Replacing side chains in a nanobody against a TRASH domain protein

The target is a bacterial TRASH domain-containing protein, or possibly one domain of it: MITDPVCGKRINRGKAHAVVEHEGVAYSLCCPLCQAEFERNPRTYAKPALGEKARKKPDRHPYRGQ

The starting nanobody, numbered sequentially like the target, is: QVKLEESGGGLVQAGRSLRLSCAASEHLENVIMMGWFRQAPGKERESVAVISRRRPRTSYADSVKGRFTISRDNAKKTLYLQMNSLKPEDTAVYYCAAAEDPDVYSSSWGQGTQVTVSS

Predicted starting complex, target first:
């Protein structure tokens, strides 16, 4: 189960209407309404604990482009 | 499954107001989120206003903030969109949508009501 960051609805994995990525974290949205609201106001709703693939660790990998 | 029916659309001159209504077939206590969407010819559907049980309780597209107000009346099972200071850019089919069932990951949609704003 994962929580829709907008409405708080608990979602079975694989049953989400949409998955939206924000700053390296994937958020599951239960319906088009929640998707639209999240995309309009991601900073309001994007709490990494509610998502998956919290890929925000910069750091020690050999990335390029400075 | 809640059924939704929009009304209140029409042709109006720029600067005027309209109030859209969305009548629901079911009580709204189990509805976690409702909203108005619009689609202009040749454009993608866009969210206009959303009302939810979480913070923020209402949210608006930047293009309508200060002009449009979303509200709902659970006793009347109706969602409203008050549209003031209408502009030609607001011309679209307006759809009501609702998400009601915690165990069903979908939303219900109305058939849409046309709003046309002439300059």

All structures and changes in binding described here are computed, not measured.

The first candidate is Met33Ile/Pro102Asp, in CDR1 and CDR3. The starting design has no reliable pose, so the old contacts are unknown. The pair appears to improve predicted binding and becomes the reference, the design to build on. Binder Ile33 rests against target Cys7, Leu33 and Cys34, while Asp102 makes a salt bridge and a backbone hydrogen bond with target Lys9. Hydrophobic packing, charge pairing or both may anchor the binder.

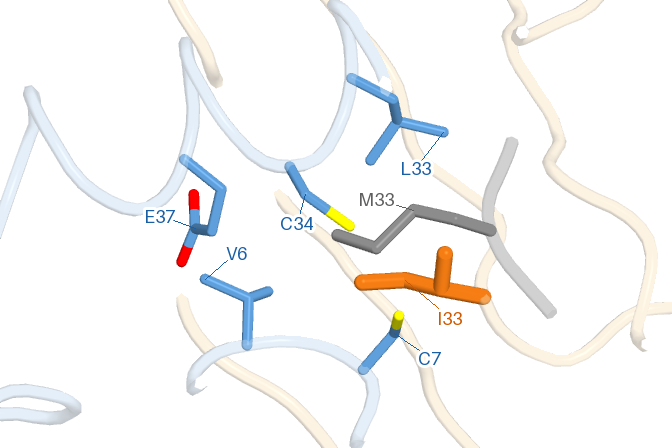
Met33Ile, with the old side chain gray, the new one orange, and target residues including Cys7, Leu33 and Cys34 blue. In every panel, a dashed line is a polar contact in that particular model; the text follows the consensus of the predictions, so the two can differ.

Asp102Phe/Tyr105Leu replaces that aspartate and a CDR3 tyrosine lying against target Lys9, Ile11, Lys15 and Cys30. Assuming the binder acquires both, the complex is predicted to be less stable. No trustworthy pose emerges, perhaps because the salt bridge and the tyrosine's broad ring disappear together.

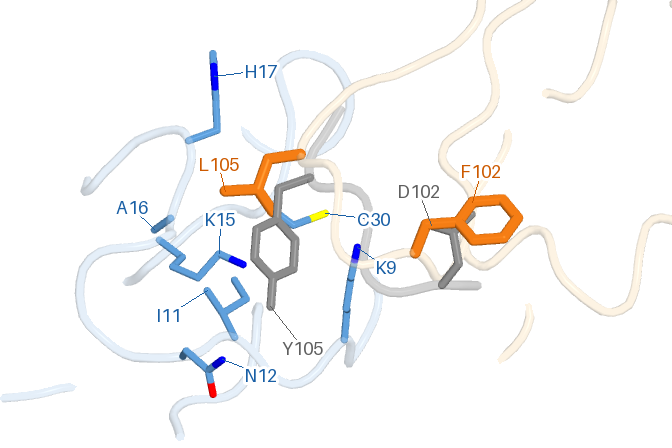
Asp102Phe/Tyr105Leu near target Lys9, Ile11, Lys15 and Cys30.

Ser52Arg/Ser107Ala changes a CDR2 serine without a lasting contact and a CDR3 serine touching target Cys31. The likely effect is stronger modelled binding, and this becomes the reference. Arg52 reaches target Val6 and Tyr45 and hydrogen-bonds to the former's backbone, while Ala107 only grazes target Cys31, Pro32 and Leu33. Arginine's reach plausibly helps, though its share cannot be separated from alanine's.

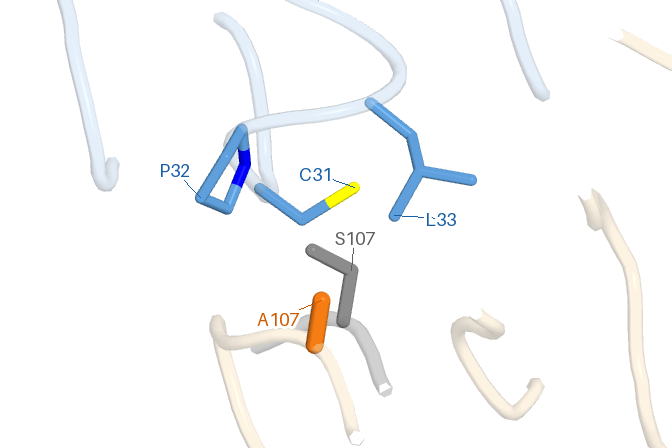
Ser107Ala beside target Cys31, Pro32 and Leu33.

Next is Ile33Leu/Tyr105Phe. Binder Ile33 now touches target Leu33 and Cys34, and Tyr105 supplements its packing with a hydrogen bond to the backbone of target Asn12. One would expect this variant to bind far more weakly than the reference. It cannot be placed reliably. Even conservative replacements may matter: phenylalanine lacks tyrosine's hydroxyl, and leucine branches differently from isoleucine.

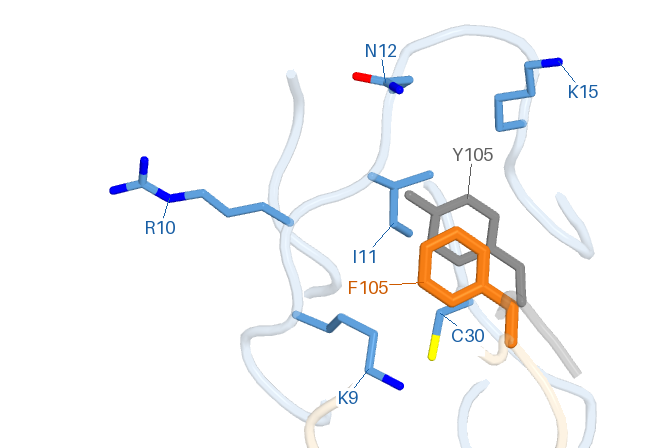
Tyr105Phe near target Ile11, Asn12 and Lys15.

Arg52Tyr/Ala99Trp replaces the arginine at target Val6 and Tyr45 and a CDR3 alanine against target Cys31. The computed verdict on binding is strongly unfavorable. With no dependable pose, one can only suggest that rigid rings fit poorly where a flexible chain and a methyl group sit.

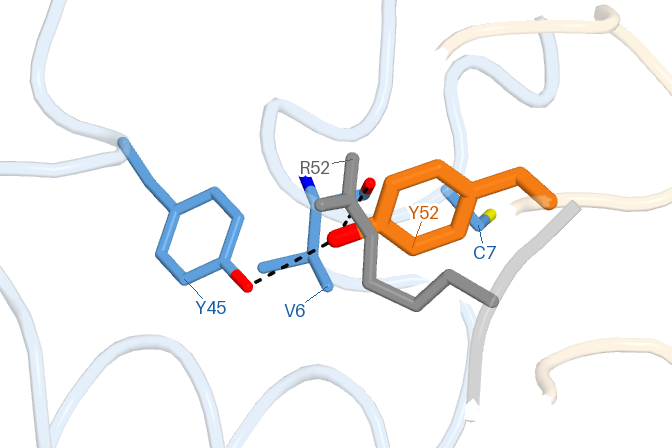
Arg52Tyr beside target Val6, Cys7 and Tyr45.

Val50Ile/Ser59Phe alters CDR2, where Val50 touches target Glu37 and Ser59 hydrogen-bonds to target Glu37 and Asn41. Should the binder carry both, its predicted affinity will fall sharply. The pose becomes uncertain. Phenylalanine cannot reproduce serine's side-chain bonds to this polar patch, which may contribute.

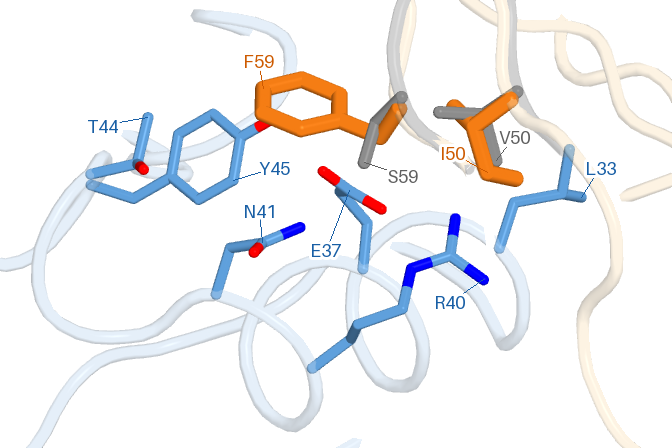
Val50Ile/Ser59Phe overlaid on the reference pose, near target Glu37, Arg40 and Asn41.

Ser59Lys/Ala98Tyr replaces the same serine and a CDR3 alanine that brushes target Leu33. The pair appears to impair modelled binding severely, leaving no clear pose. Lysine might be repelled by target Arg40, or tyrosine might be too bulky.

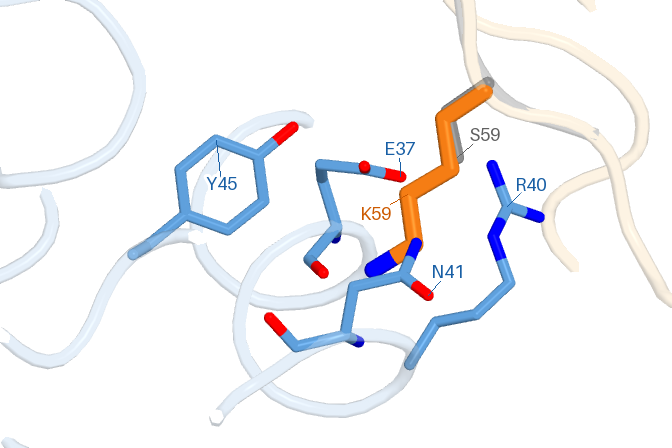
Ser59Lys overlaid on the reference pose, near target Glu37, Arg40 and Asn41.

Arg57Pro changes a CDR2 residue with no persistent target contact. If the binder acquires it, the complex is expected to be much less stable. The pose is unresolved, and no lost contact explains why. Proline restricts the backbone and may distort the loop between binder Arg52 and Ser59.

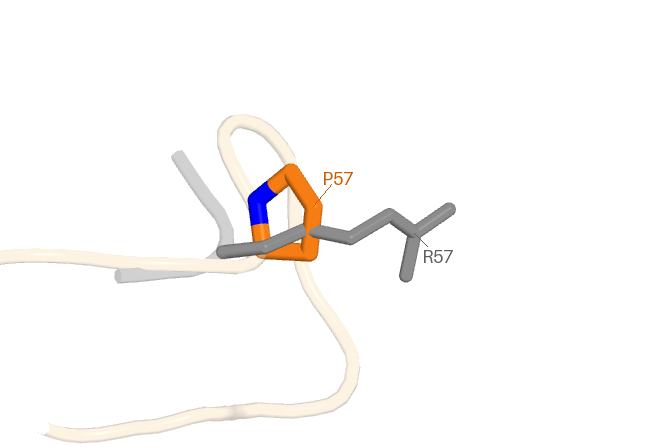
Arg57Pro, with no target residue close enough to draw.

Ile32Ala/Val50Trp shortens a CDR1 residue touching target Cys7 and enlarges the one against target Glu37. The likely effect is far weaker predicted binding. No convincing pose remains, possibly through lost packing at one site and crowding at the other.

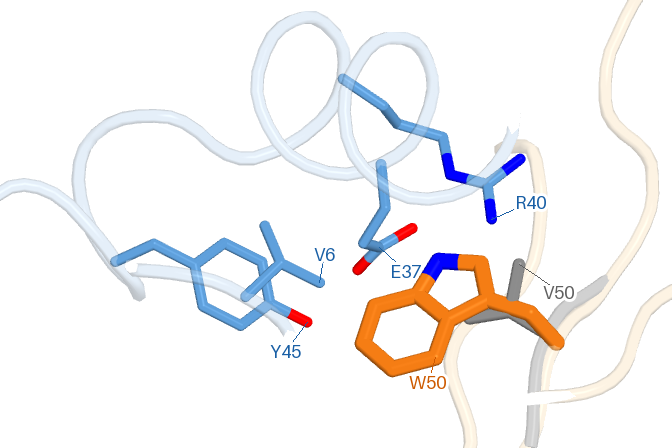
Val50Trp overlaid on the reference pose, near target Val6, Glu37, Arg40 and Tyr45.

Val50Leu/Ala99Lys again replaces the residues against target Glu37 and Cys31, respectively. One would expect this variant to bind more tightly, and it becomes the reference. Leu50 covers target Ala36 and Glu37, and Lys99 lies along target Cys7, Cys31 and Cys34. Binder Asp101 gains a backbone hydrogen bond to target Lys9, although Glu100 loses its own and Asp102 loses its salt bridge. Longer aliphatic chains, including lysine's hydrocarbon stem, may fill spaces that tryptophan cannot fit.

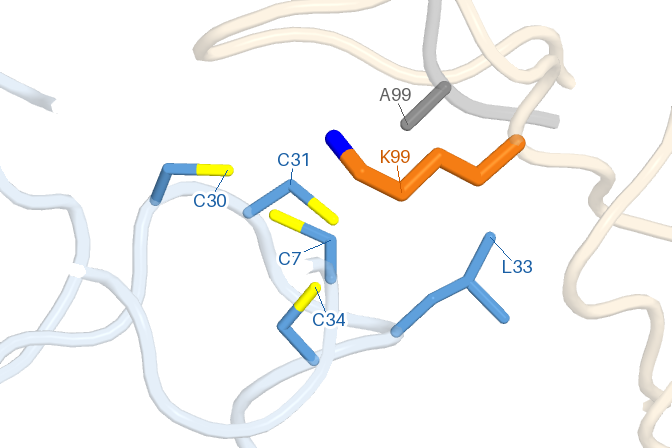
Ala99Lys beside target Cys7, Cys31 and Cys34.

Leu50Ser/Ala98Leu replaces that new leucine and the alanine skimming target Leu33. The computed effect on binding is roughly neutral, so the reference stays. Ser50 hydrogen-bonds to target Glu37, while Leu98 makes only slight contact. The new polar bond may offset lost packing.

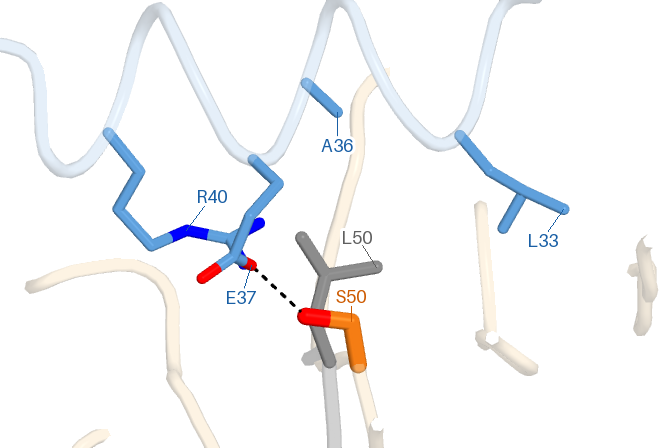
Leu50Ser beside target Ala36, Glu37 and Arg40.

Ala98Phe/Val104Asp changes the same alanine and a CDR3 valine resting on target Lys9. Should the binder carry both, its predicted affinity will fall. Phe98 finds no steady partner, and Asp104 scarcely reaches target Lys9 despite their opposite charges. Binder Lys99 leaves target Cys7 and Cys34 and sits near target Lys9, suggesting both poorer packing and repulsion.

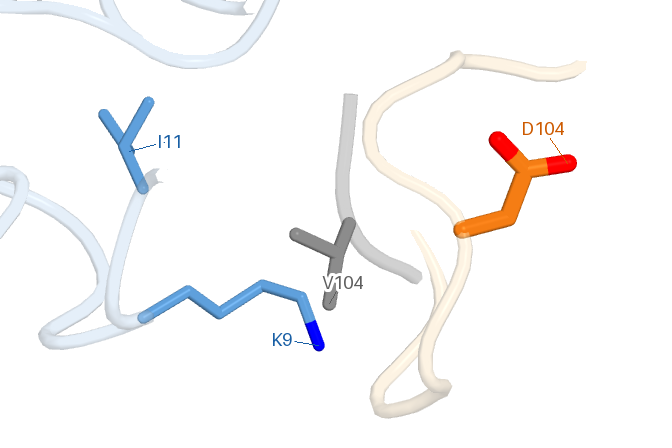
Val104Asp near target Lys9 and Ile11.

Asp101Gln/Val104Phe replaces two CDR3 residues that engage target Lys9, through a backbone hydrogen bond and packing, respectively. The pair appears to impair predicted binding. Both contacts survive, so they do not explain the decline. Removing a negative charge near the lysine may matter, as may binder Ala107 losing its packing against target Leu33.

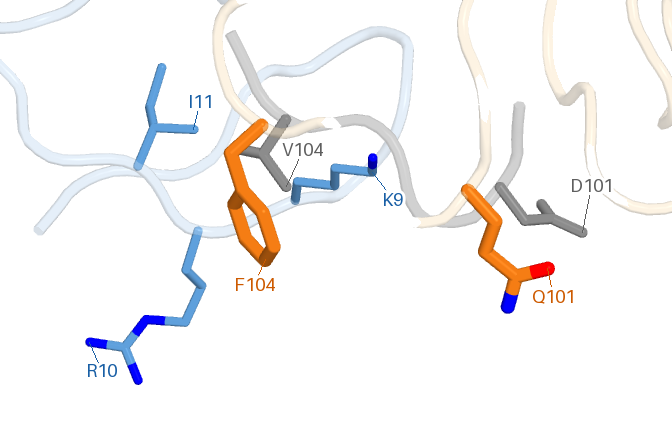
Asp101Gln/Val104Phe near target Lys9, Arg10 and Ile11.

Asp101Asn alone removes the charge from the aspartate bonded to target Lys9 while nearly preserving its shape. Assuming the binder acquires it, the modelled complex will be less stable. Asn101 keeps no steady contact, and binder Lys99 again slips from target Cys7 and Cys34 toward Lys9. Together with the glutamine result, this suggests that negative charge is useful near these lysines.

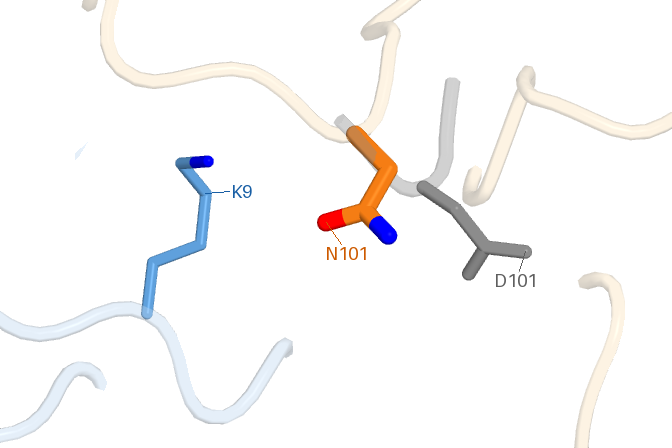
Asp101Asn near target Lys9.

Leu50Met/Ala107Pro replaces the leucine against target Ala36 and Glu37 and the alanine against target Leu33. Predicted binding is likely to be neither much stronger nor much weaker, and the reference stands. Met50 shifts to target Leu33, while Pro107 contacts target Cys31, Pro32 and Leu33. Gains and losses in packing may cancel.

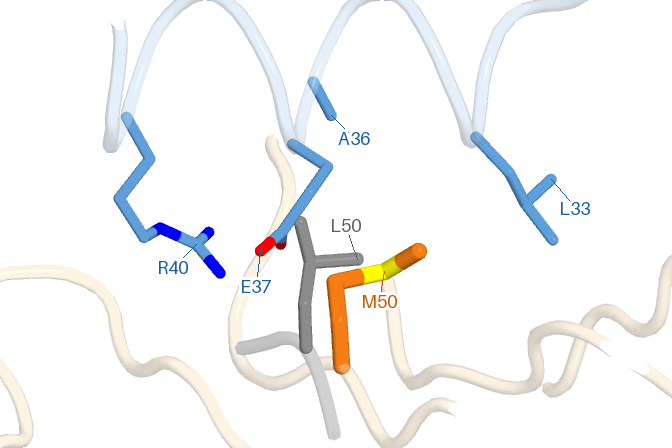
Leu50Met beside target Leu33, Ala36 and Glu37.

Ala107Val changes only that alanine against target Leu33. One would expect this variant to bind more tightly than the reference, and it is kept. Val107 spans target Cys31, Pro32 and Leu33, and binder Asp101 gains a salt bridge to target Lys9, which Val104 no longer touches. A slightly larger hydrophobic side chain probably suits this patch. Proline reaches the same residues, but its backbone constraint or the accompanying Leu50Met may mask any benefit.

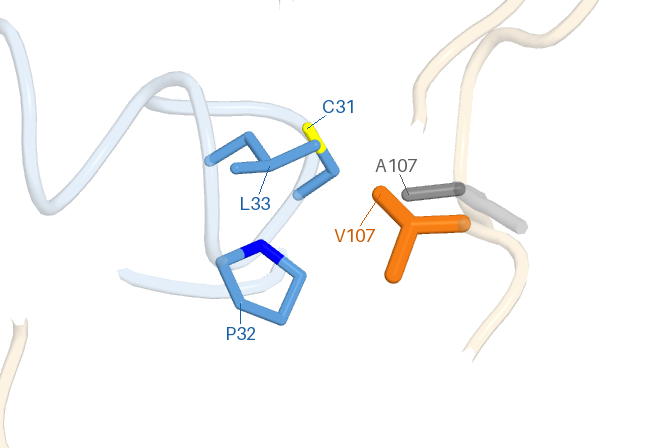
Ala107Val beside target Cys31, Pro32 and Leu33.

The best design overall carries Met33Ile/Val50Leu/Ser52Arg/Ala99Lys/Pro102Asp/Ser107Val. It is predicted to bind far better than the start, with moderate confidence in its interface. Its sequence is: QVKLEESGGGLVQAGRSLRLSCAASEHLENVIIMGWFRQAPGKERESVALIRRRRPRTSYADSVKGRFTISRDNAKKTLYLQMNSLKPEDTAVYYCAAKEDDDVYSVSWGQGTQVTVSS

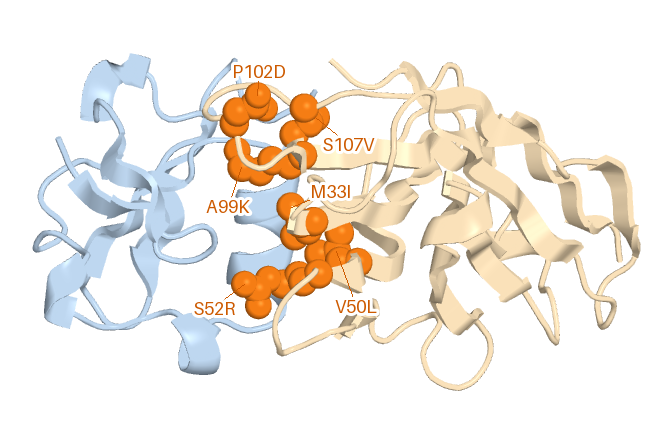
The whole final complex, with the target pale blue, the binder pale orange and the replaced side chains as orange spheres.

The predictions favor aliphatic packing along the target's stretch from Cys31 to Glu37, supplied by binder Ile33, Leu50, Lys99 and Val107 and supported by framework Phe37 and Trp109. Around this core, they favor an acidic residue at binder position 101 for target Lys9, tyrosine at 105 for target Ile11, Asn12 and Lys15, arginine at 52 for target Tyr45, and a small hydrogen-bonding residue at 59 for target Glu37. Binder position 50 seems more forgiving, accepting serine or methionine in paired replacements.

The predictions disfavor proline at binder position 57 and loss of the charge at 101. Candidates with aromatic rings at 50, 52, 59, 98, 99, 102 or 104 also fare worse, although each ring arrives with a second replacement and cannot be blamed alone.